Interviewer: What surface of the target does the binder cover?

Designer: A largely helical face of a fungal FCP1 homology domain-containing protein, with its neighbouring loops. Every structure and change in binding discussed here comes from a computer model, with no laboratory measurement.

Interviewer: The target is: MVEVILNGRSMLYHVYKRPFVDYFLRKVSGWYTLVIFTASMQEYADPVIDWLDGGRGLFSRRFFRESCTQQQGGSYSKDLALVDEDLRRICLIDNSPISYSNHPANGIPIEGWISDPSDEALLDLLPVLDSLRFATDVRRILGIRGF

The starting antibody Fv, numbered sequentially along each chain, is: VH: QVQLVQSGAEVKKPGASVKVSCKASGYTSRKDYNSWVRQAPGQGLEWMGVILFFFYTKYAQKLQGRVTMTTDTSTSTAYMELRSLRSDDTAVYYCARGKYSYIDVWGQGTTVTVSS VL: DIQMTQSPSSLSASVGDRVTITCRASEDIFRILSWYQQKPGKAPKLLIYAASKLHTGVPSRFSGSGSGTDFTLTISSLQPEDFATYYCQQFDDGLTFGQGTKLEIK

Backbone model:
Amino acid sequence: MVEVILNGRSMLYHVYKRPFVDYFLRKVSGWYTLVIFTASMQEYADPVIDWLDGGRGLFSRRFFRESCTQQQGGSYSKDLALVDEDLRRICLIDNSPISYSNHPANGIPIEGWISDPSDEALLDLLPVLDSLRFATDVRRILGIRGF
Amino acid sequence: QVQLVQSGAEVKKPGASVKVSCKASGYTSRKDYNSWVRQAPGQGLEWMGVILFFFYTKYAQKLQGRVTMTTDTSTSTAYMELRSLRSDDTAVYYCARGKYSYIDVWGQGTTVTVSS
Amino acid sequence: DIQMTQSPSSLSASVGDRVTITCRASEDIFRILSWYQQKPGKAPKLLIYAASKLHTGVPSRFSGSGSGTDFTLTISSLQPEDFATYYCQQFDDGLTFGQGTKLEIK
Repeated sequence: MVEVILNGRSMLYHVYKRPFVDYFLRKVSGWYTLVIFTASMQEYADPVIDWLDGGRGLFSRRFFRESCTQQQGGSYSKDLALVDEDLRRICLIDNSPISYSNHPANGIPIEGWISDPSDEALLDLLPVLDSLRFATDVRRILGIRGF
Repeated sequence: QVQLVQSGAEVKKPGASVKVSCKASGYTSRKDYNSWVRQAPGQGLEWMGVILFFFYTKYAQKLQGRVTMTTDTSTSTAYMELRSLRSDDTAVYYCARGKYSYIDVWGQGTTVTVSS
Repeated sequence: DIQMTQSPSSLSASVGDRVTITCRASEDIFRILSWYQQKPGKAPKLLIYAASKLHTGVPSRFSGSGSGTDFTLTISSLQPEDFATYYCQQFDDGLTFGQGTKLEIK
């Protein structure tokens, strides 16, 4: 359970980890500088991010809803130029294509997850992420159909 | 169902090179690891290396400098070349495919014999 | 490269026996470990992945357990077709195998 404090009131939420998320974060933190970019409000997101982090200092920066651009229909896009102007070596893993619509060649899609304990989607990303460490421009690799 | 069909047996002399091919048929995924594994007579399995896509490779430390792995995506064929052959390179060479956490498809094996 | 050490190197057992084979990693590999069965003259066959998940078509008498550095393959009641060599393989960094455990009929 994770405690969220909103306007001075404590709330408790049941939060579940996607299968292999702790292993995934351990591997990619050794390969990449990690950034959280979420359309959630900071007050909701921070307790969850802190729980995932477990005091390890995994995430170098955090961007929340105020850093997103609201699109027609209420969806949010995430401007990766806020993270780094040099888009050659940045990618965004997101279950919503609208999130990376400003930079489609930098997006890595993943299916959303709620509860399936047999889910291996995070492991399935590792081969691509492992190989992208050595690409001079990730957009050349991610732009190839069949990813 | 993916099937891996390897090139035929080879007999080589010390100092030569060998290049084994591995053609995938059926459904294939660019996200799969392509590994090479060898087994000397009466010995255990030895991982040789892995290639992802056409450019990312990682080789076993023992073989670094003597091995090259490549792929040809247009023909769905992986290649492993081992240079400067020695008698202790005599083995069955397997190509293999799988996900990050397992190998589930193996080729039939290619016997390479290195003798003077 | 991460070193994988299997115990025992060989084992004699009878049909119906329960056997346990262990595999130790030189570093923490979480649960990213597979078990394989190999019969003479054949390619290896996947039994267990992610330390404990049974691959499709593998009999339920096979089970795997462990996390971190210490892993176990268990066969609850040996059958005649189970006499083979068994290998563990880690997938955390590189793809190294244990040296194998030969399971022989007693």

Each trial alters the parent, the best design so far. What does heavy-chain K31R do?

Designer: Lys31, in CDR-H1, only grazes the target's Pro127 and Phe147. Predicted binding is unchanged, so the parent stays. Arginine does lie against Phe147, but exchanging one long, positive side chain for another seems to matter little here.

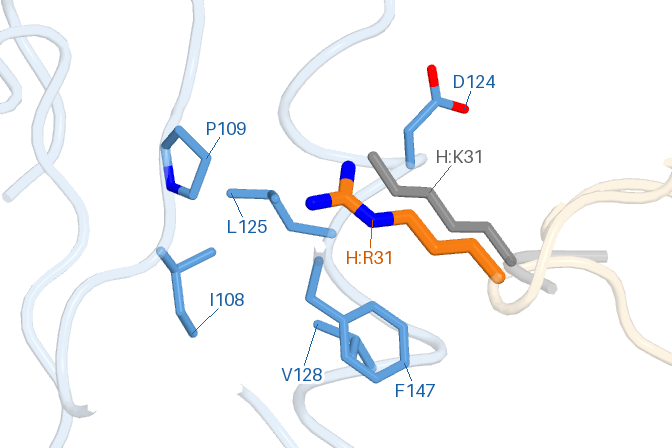
Heavy-chain K31R near the target's Asp124, Val128 and Phe147, with the old side chain gray, the new one orange and target residues blue. These views use one predicted model apiece and draw its polar contacts as dashes; some don't hold up in repeat predictions, and the text doesn't count them.

Interviewer: And heavy-chain L52V?

Designer: Leu52, in CDR-H2, rests on the target's Pro127. The trial comes out level and is not kept. Valine still reaches Pro127, so a shorter hydrophobic side chain apparently suffices.

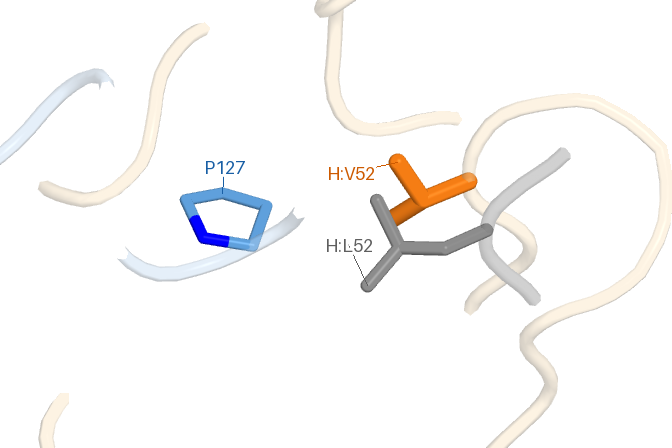
Heavy-chain L52V beside the target's Pro127.

Interviewer: What about light-chain R31Y with I32F?

Designer: Both are in CDR-L1, where Arg31 brushes the target's Phe20 and Ile32 sits against Phe20 and Tyr23. The pair comes out behind in the prediction and is dropped. Tyr31 meets Phe20, and Phe32 adds the target's Leu123, so the contacts don't explain the loss. Adjacent rings may be too bulky.

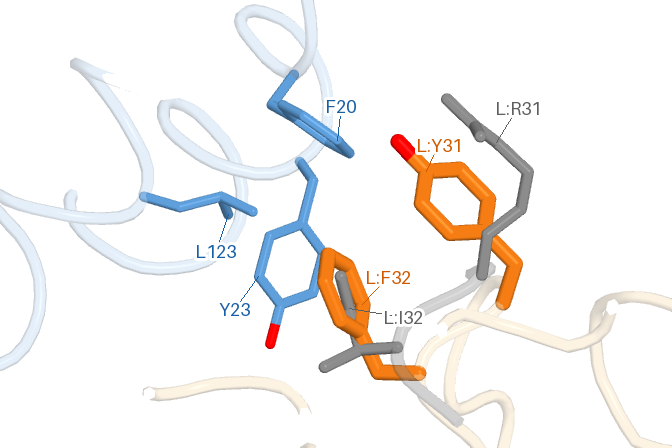
Light-chain R31Y and I32F with the target's Phe20, Tyr23 and Leu123.

Interviewer: How does light-chain I32M fare?

Designer: It replaces that same isoleucine against the target's Phe20 and Tyr23. Predicted binding is about the same, and the parent stands. Methionine trades Phe20 for Leu123, while heavy-chain Tyr100 loses its hydrogen bond to Tyr23. The flexible side chain seems to fit without offering a net gain.

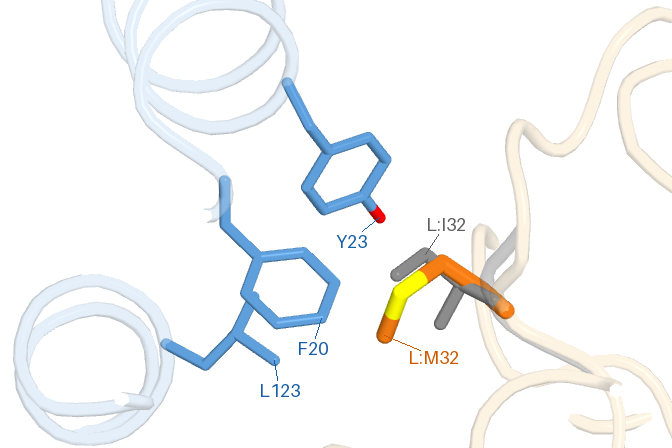
Light-chain I32M with the target's Phe20, Tyr23 and Leu123.

Interviewer: And light-chain R31E?

Designer: This reverses the charge of the arginine at the edge of the target's Phe20. Predicted binding is improved, making this the new parent. Glu31 lies against Phe20, and light-chain Phe30 gains the target's Asp22 and Arg26, although light-chain Asp28 loses its salt bridge to Arg26. Negative charge may help the loop settle near that arginine.

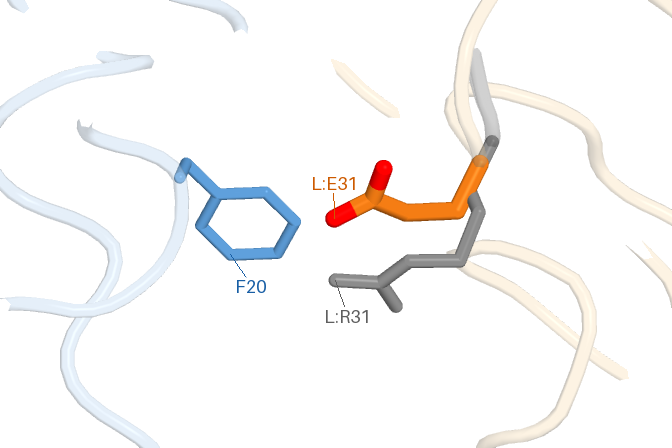
Light-chain R31E beside the target's Phe20.

Interviewer: What happens with heavy-chain Y100G plus light-chain E31R?

Designer: Tyr100, in CDR-H3, hydrogen-bonds to the target's Tyr23 and nestles among Tyr23, Leu123, Leu126 and Pro127, while Glu31 contacts Phe20. By the model, this design is far less likely to bind, and it is discarded. Glycine leaves the hydrophobic patch nearly bare, and Arg31 hardly reaches Phe20. The reversion undoes the earlier gain, but so large a drop suggests the missing ring matters too.

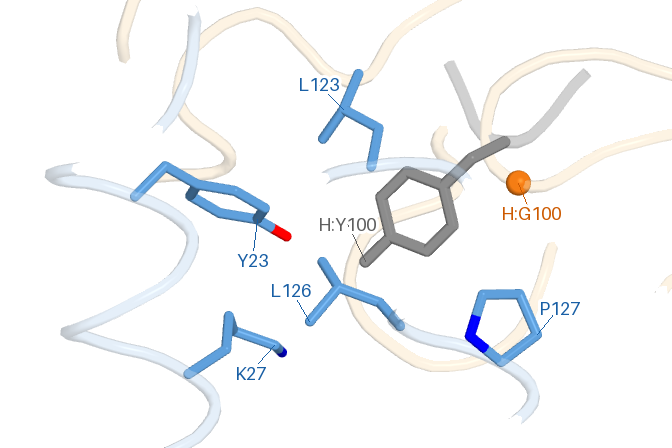
Heavy-chain Y100G with the target's Tyr23, Leu123, Leu126 and Pro127.

Interviewer: What of light-chain I29V with D92W?

Designer: Ile29 only skims the target's Tyr23. Asp92, in CDR-L3, hydrogen-bonds to Tyr23 and forms salt bridges with the target's Arg26 and Lys27. Predicted binding is sharply reduced, so the parent stays. Val29 has no lasting contact. Trp92 covers the same residues and keeps a backbone hydrogen bond to Lys27, but the salt bridges and the Tyr23 bond go. That is the likelier cause, though the mutations are not separated.

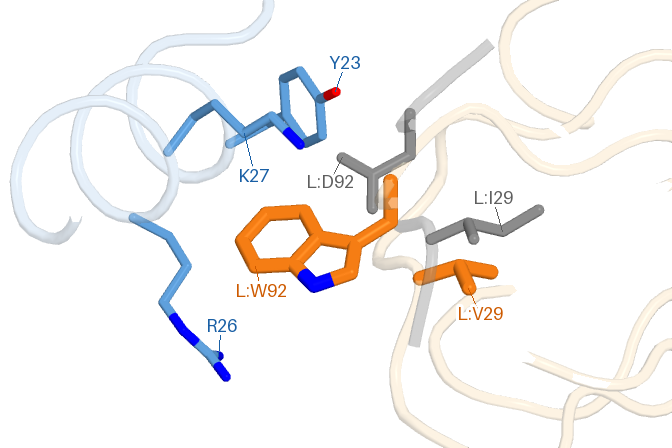
Light-chain D92W and I29V with the target's Tyr23, Arg26 and Lys27.

Interviewer: And light-chain D28L with Y49L?

Designer: Asp28 has a backbone hydrogen bond to the target's Arg26, and the framework residue Tyr49 lightly touches its Glu120. This pair falls behind in the prediction and is set aside. Both leucines make only glancing contact, and the Arg26 bond disappears. Hydrophobic side chains may suit these charged neighbours poorly, but either mutation could be responsible.

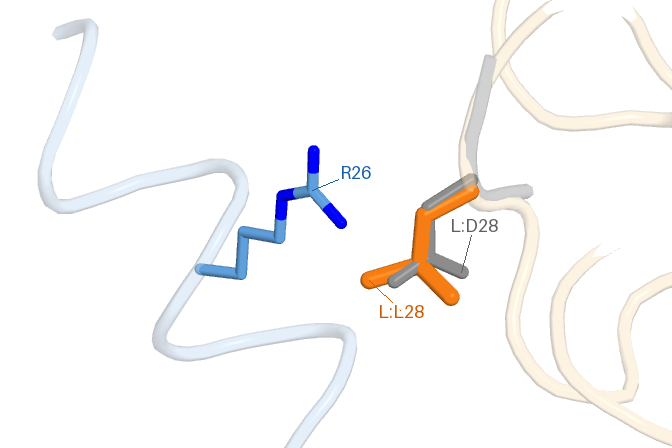
Light-chain D28L beside the target's Arg26.

Interviewer: What does heavy-chain F55T do?

Designer: Phe55, in CDR-H2, leans on the target's Ile141 and Phe147. The prediction is essentially unchanged, as is the parent. Threonine makes no stable contact, but heavy-chain Phe54 picks up Ile141, which may compensate.

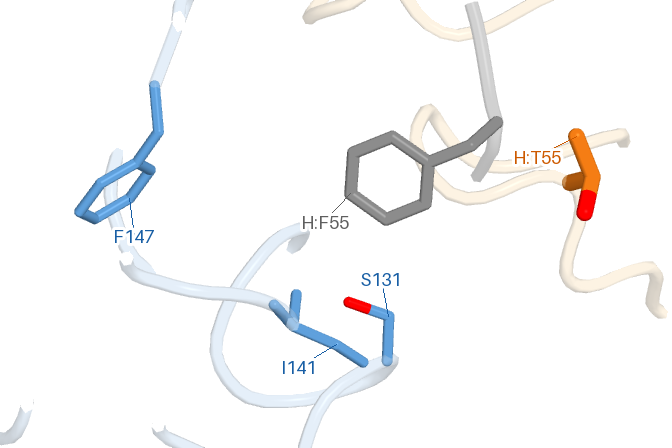
Heavy-chain F55T with the target's Ser131, Ile141 and Phe147.

Interviewer: How about heavy-chain K99R with light-chain K53R?

Designer: Lys99, in CDR-H3, has no consistent target contact, and Lys53, in CDR-L2, grazes the target's Phe20 and Pro117. The design comes out ahead in the prediction, and both mutations carry forward. Arg99 forms a salt bridge with the target's Asp124, as heavy-chain Lys31 now does. Arg53 lies against Phe20 and hydrogen-bonds to the Pro117 backbone. Arginine's reach and broad, flat tip plausibly help, though the credit cannot be divided.

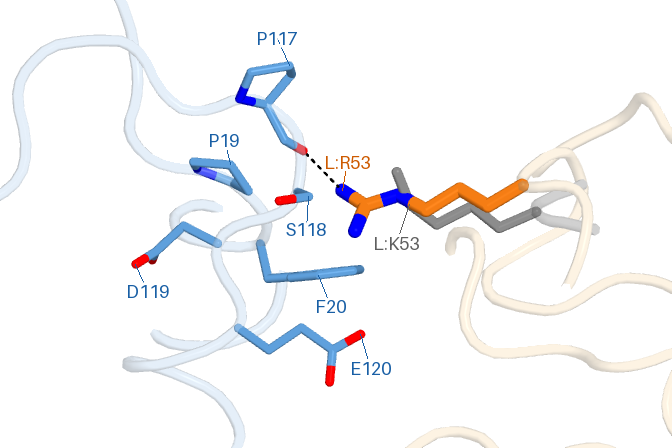
Light-chain K53R with the target's Phe20, Pro117, Ser118 and Glu120.

Interviewer: And heavy-chain F54W with light-chain F30R?

Designer: Phe54 just reaches the target's Arg145, while Phe30 lies across its Asp22, Tyr23 and Arg26. The pair lands far behind in the prediction and is dropped. Trp54 contacts the target's Ile144. Arg30 still meets Tyr23 and Arg26, but brings positive charge close to the target's Arg26 and Arg56, and heavy-chain Lys31 loses its salt bridge. Repulsion is a likely cause, although the tryptophan may contribute.

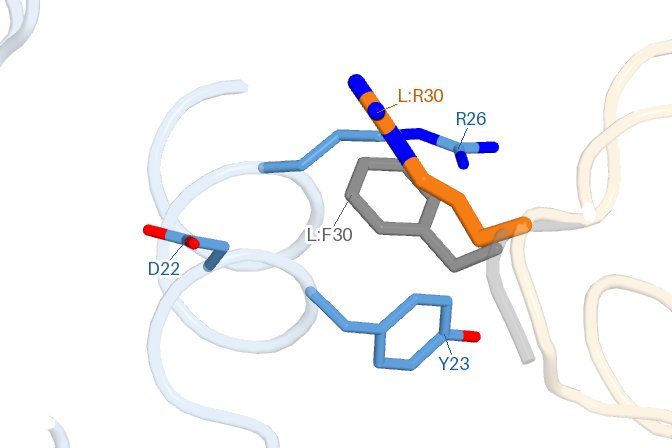
Light-chain F30R with the target's Asp22, Tyr23 and Arg26.

Interviewer: What about light-chain R53Y with F91Y?

Designer: Arg53 contacts the target's Phe20 and the Pro117 backbone, and Phe91, in CDR-L3, brushes its Tyr23. Predicted binding is greatly reduced, and the parent is retained. Tyr53 keeps the backbone bond but exchanges Phe20 for the target's Ser118, while Tyr91 remains marginal. Losing positive charge beside an acidic stretch might hurt, as might the new hydroxyl at 91. The contacts alone don't account for so large a fall.

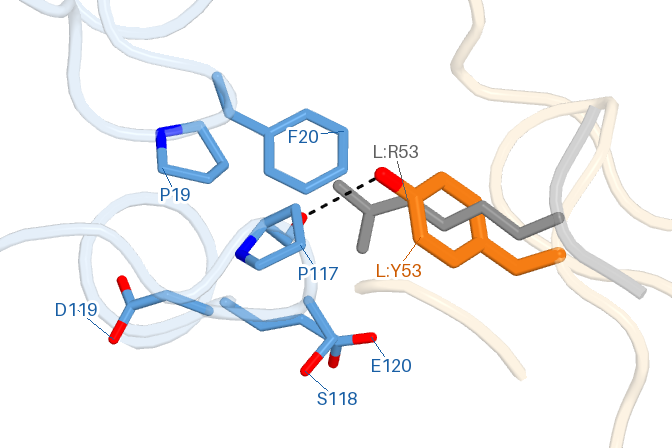
Light-chain R53Y with the target's Phe20, Pro117, Ser118, Asp119 and Glu120.

Interviewer: How do heavy-chain S101P and Y102K fare together?

Designer: In CDR-H3, both old residues skim the target's Glu120, and Ser101 also its Leu123. The result is more likely to bind, by the model, and becomes the parent. Pro101 rests on Leu123, whereas Lys102 has no persistent contact. Heavy-chain Phe53 gains the target's Val128 and Ser131, though some contacts elsewhere go, including a salt bridge from heavy-chain Lys58 to the target's Asp130. Proline may stiffen the loop and lysine may suit the acidic surroundings, but neither is tested alone.

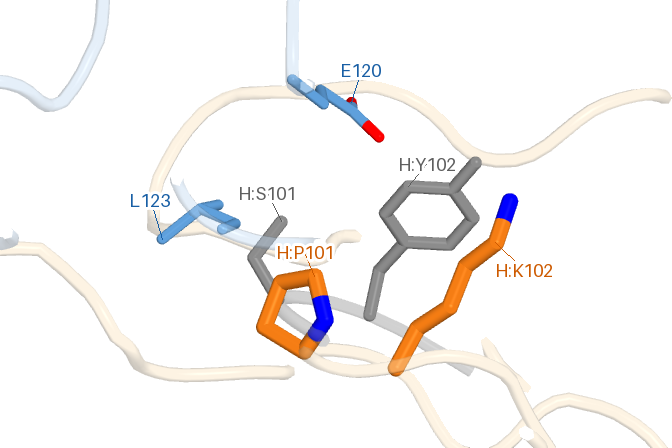
Heavy-chain S101P and Y102K with the target's Glu120 and Leu123.

Interviewer: And light-chain D28T with D92G?

Designer: Asp28 now only grazes the target's Arg26, while Asp92 still bonds to Tyr23, Arg26 and Lys27. Predicted binding is reduced, so neither is kept. Thr28 loses touch with the target, and Gly92 makes none of the aspartate's bonds. Removing acids from beside this basic patch probably explains the loss.

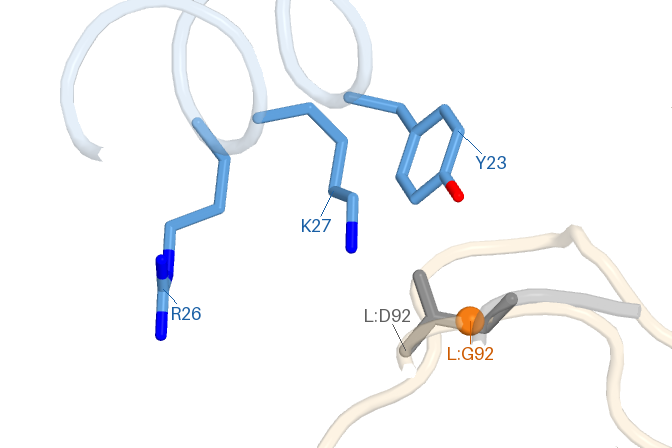
Light-chain D92G with the target's Tyr23, Arg26 and Lys27.

Interviewer: What happens with light-chain I32L and D92E?

Designer: Ile32 sits against the target's Tyr23 and Leu123, and Asp92 has the same polar network. The model rates the pair less likely to bind, and the parent stays. Leu32 preserves its contacts. Glu92 keeps the Tyr23 hydrogen bond and Lys27 salt bridge, but loses Arg26 and the backbone bond to Lys27. Heavy-chain Tyr100 also loses its bond to Tyr23. Side-chain length may matter at 92 as well as charge, though leucine could share the blame.

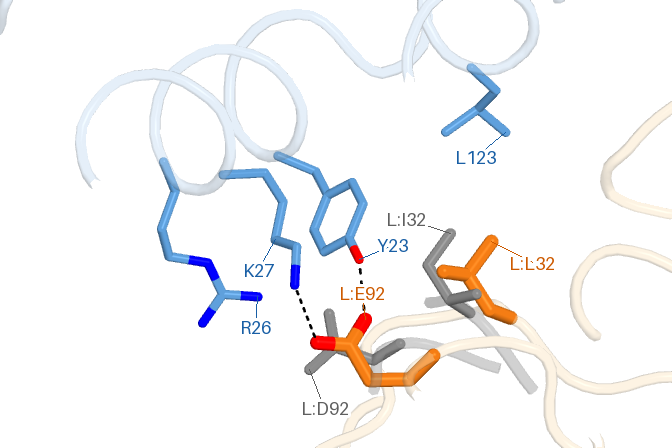
Light-chain D92E and I32L with the target's Tyr23, Arg26, Lys27 and Leu123.

Interviewer: And heavy-chain Y56H with light-chain I32M?

Designer: Tyr56, in CDR-H2, hydrogen-bonds to the target's Asp130 and lies along Ser131 and Phe134, while Ile32 meets Tyr23 and Leu123. The design comes out even in the prediction and is not adopted. Met32 keeps those contacts, though heavy-chain Tyr100 again loses its hydrogen bond. His56 retains only Phe134, but heavy-chain Lys58 regains its salt bridge to Asp130, perhaps offsetting the loss.

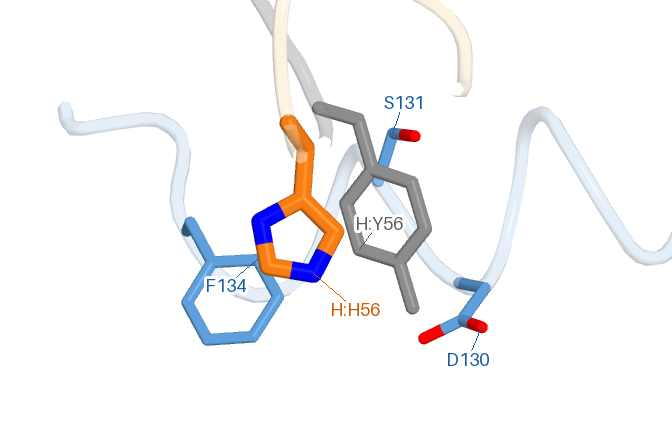
Heavy-chain Y56H with the target's Asp130, Ser131 and Phe134.

Interviewer: Which design is best overall?

Designer: The one carrying heavy-chain K99R, S101P and Y102K with light-chain R31E and K53R. It comes out far ahead of the start in the prediction, with a confidently modelled interface.

Its sequence is: VH: QVQLVQSGAEVKKPGASVKVSCKASGYTSRKDYNSWVRQAPGQGLEWMGVILFFFYTKYAQKLQGRVTMTTDTSTSTAYMELRSLRSDDTAVYYCARGRYPKIDVWGQGTTVTVSS VL: DIQMTQSPSSLSASVGDRVTITCRASEDIFEILSWYQQKPGKAPKLLIYAASRLHTGVPSRFSGSGSGTDFTLTISSLQPEDFATYYCQQFDDGLTFGQGTKLEIK

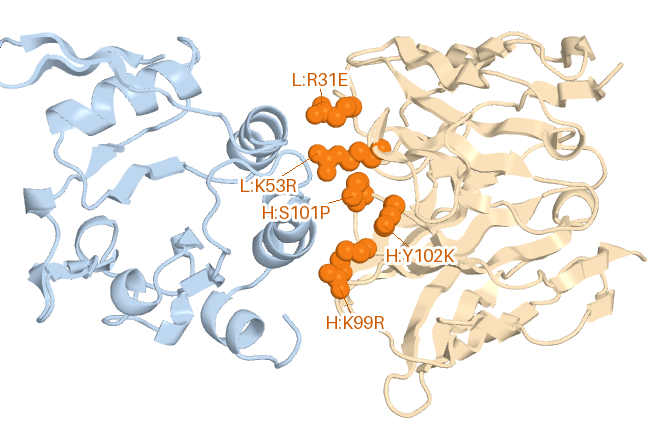
The whole final complex, with the target pale blue, the binder pale orange and side chains that differ from the start as orange spheres.

Interviewer: So what does this target want from a binder?

Designer: The predictions favor a hydrophobic centre with matched charges around it. Heavy-chain Tyr100 and Pro101 and light-chain Ile32 cover the target's patch of Tyr23, Leu123, Leu126 and Pro127. Heavy-chain Phe53 and Tyr56 extend that cover toward the target's Val128 and Phe134.

Near the target's Arg26 and Lys27, the model prefers a light chain with a short acid at 92, an aromatic ring at 30 and glutamate at 31. On the acidic side it favors arginines, with light-chain Arg53 reaching the target's Glu120 and Pro117 backbone in the final model, and heavy-chain Arg99 placed near its Asp124. Much of this evidence comes from paired mutations.

Heavy-chain positions 31, 52, 55 and 56 tolerate the substitutions tried, as light-chain 32 tolerates methionine. The predictions argue against stripping the ring from heavy-chain Tyr100, replacing light-chain Asp92, putting positive charge beside the target's Arg26, or adding bulk merely to gain contacts.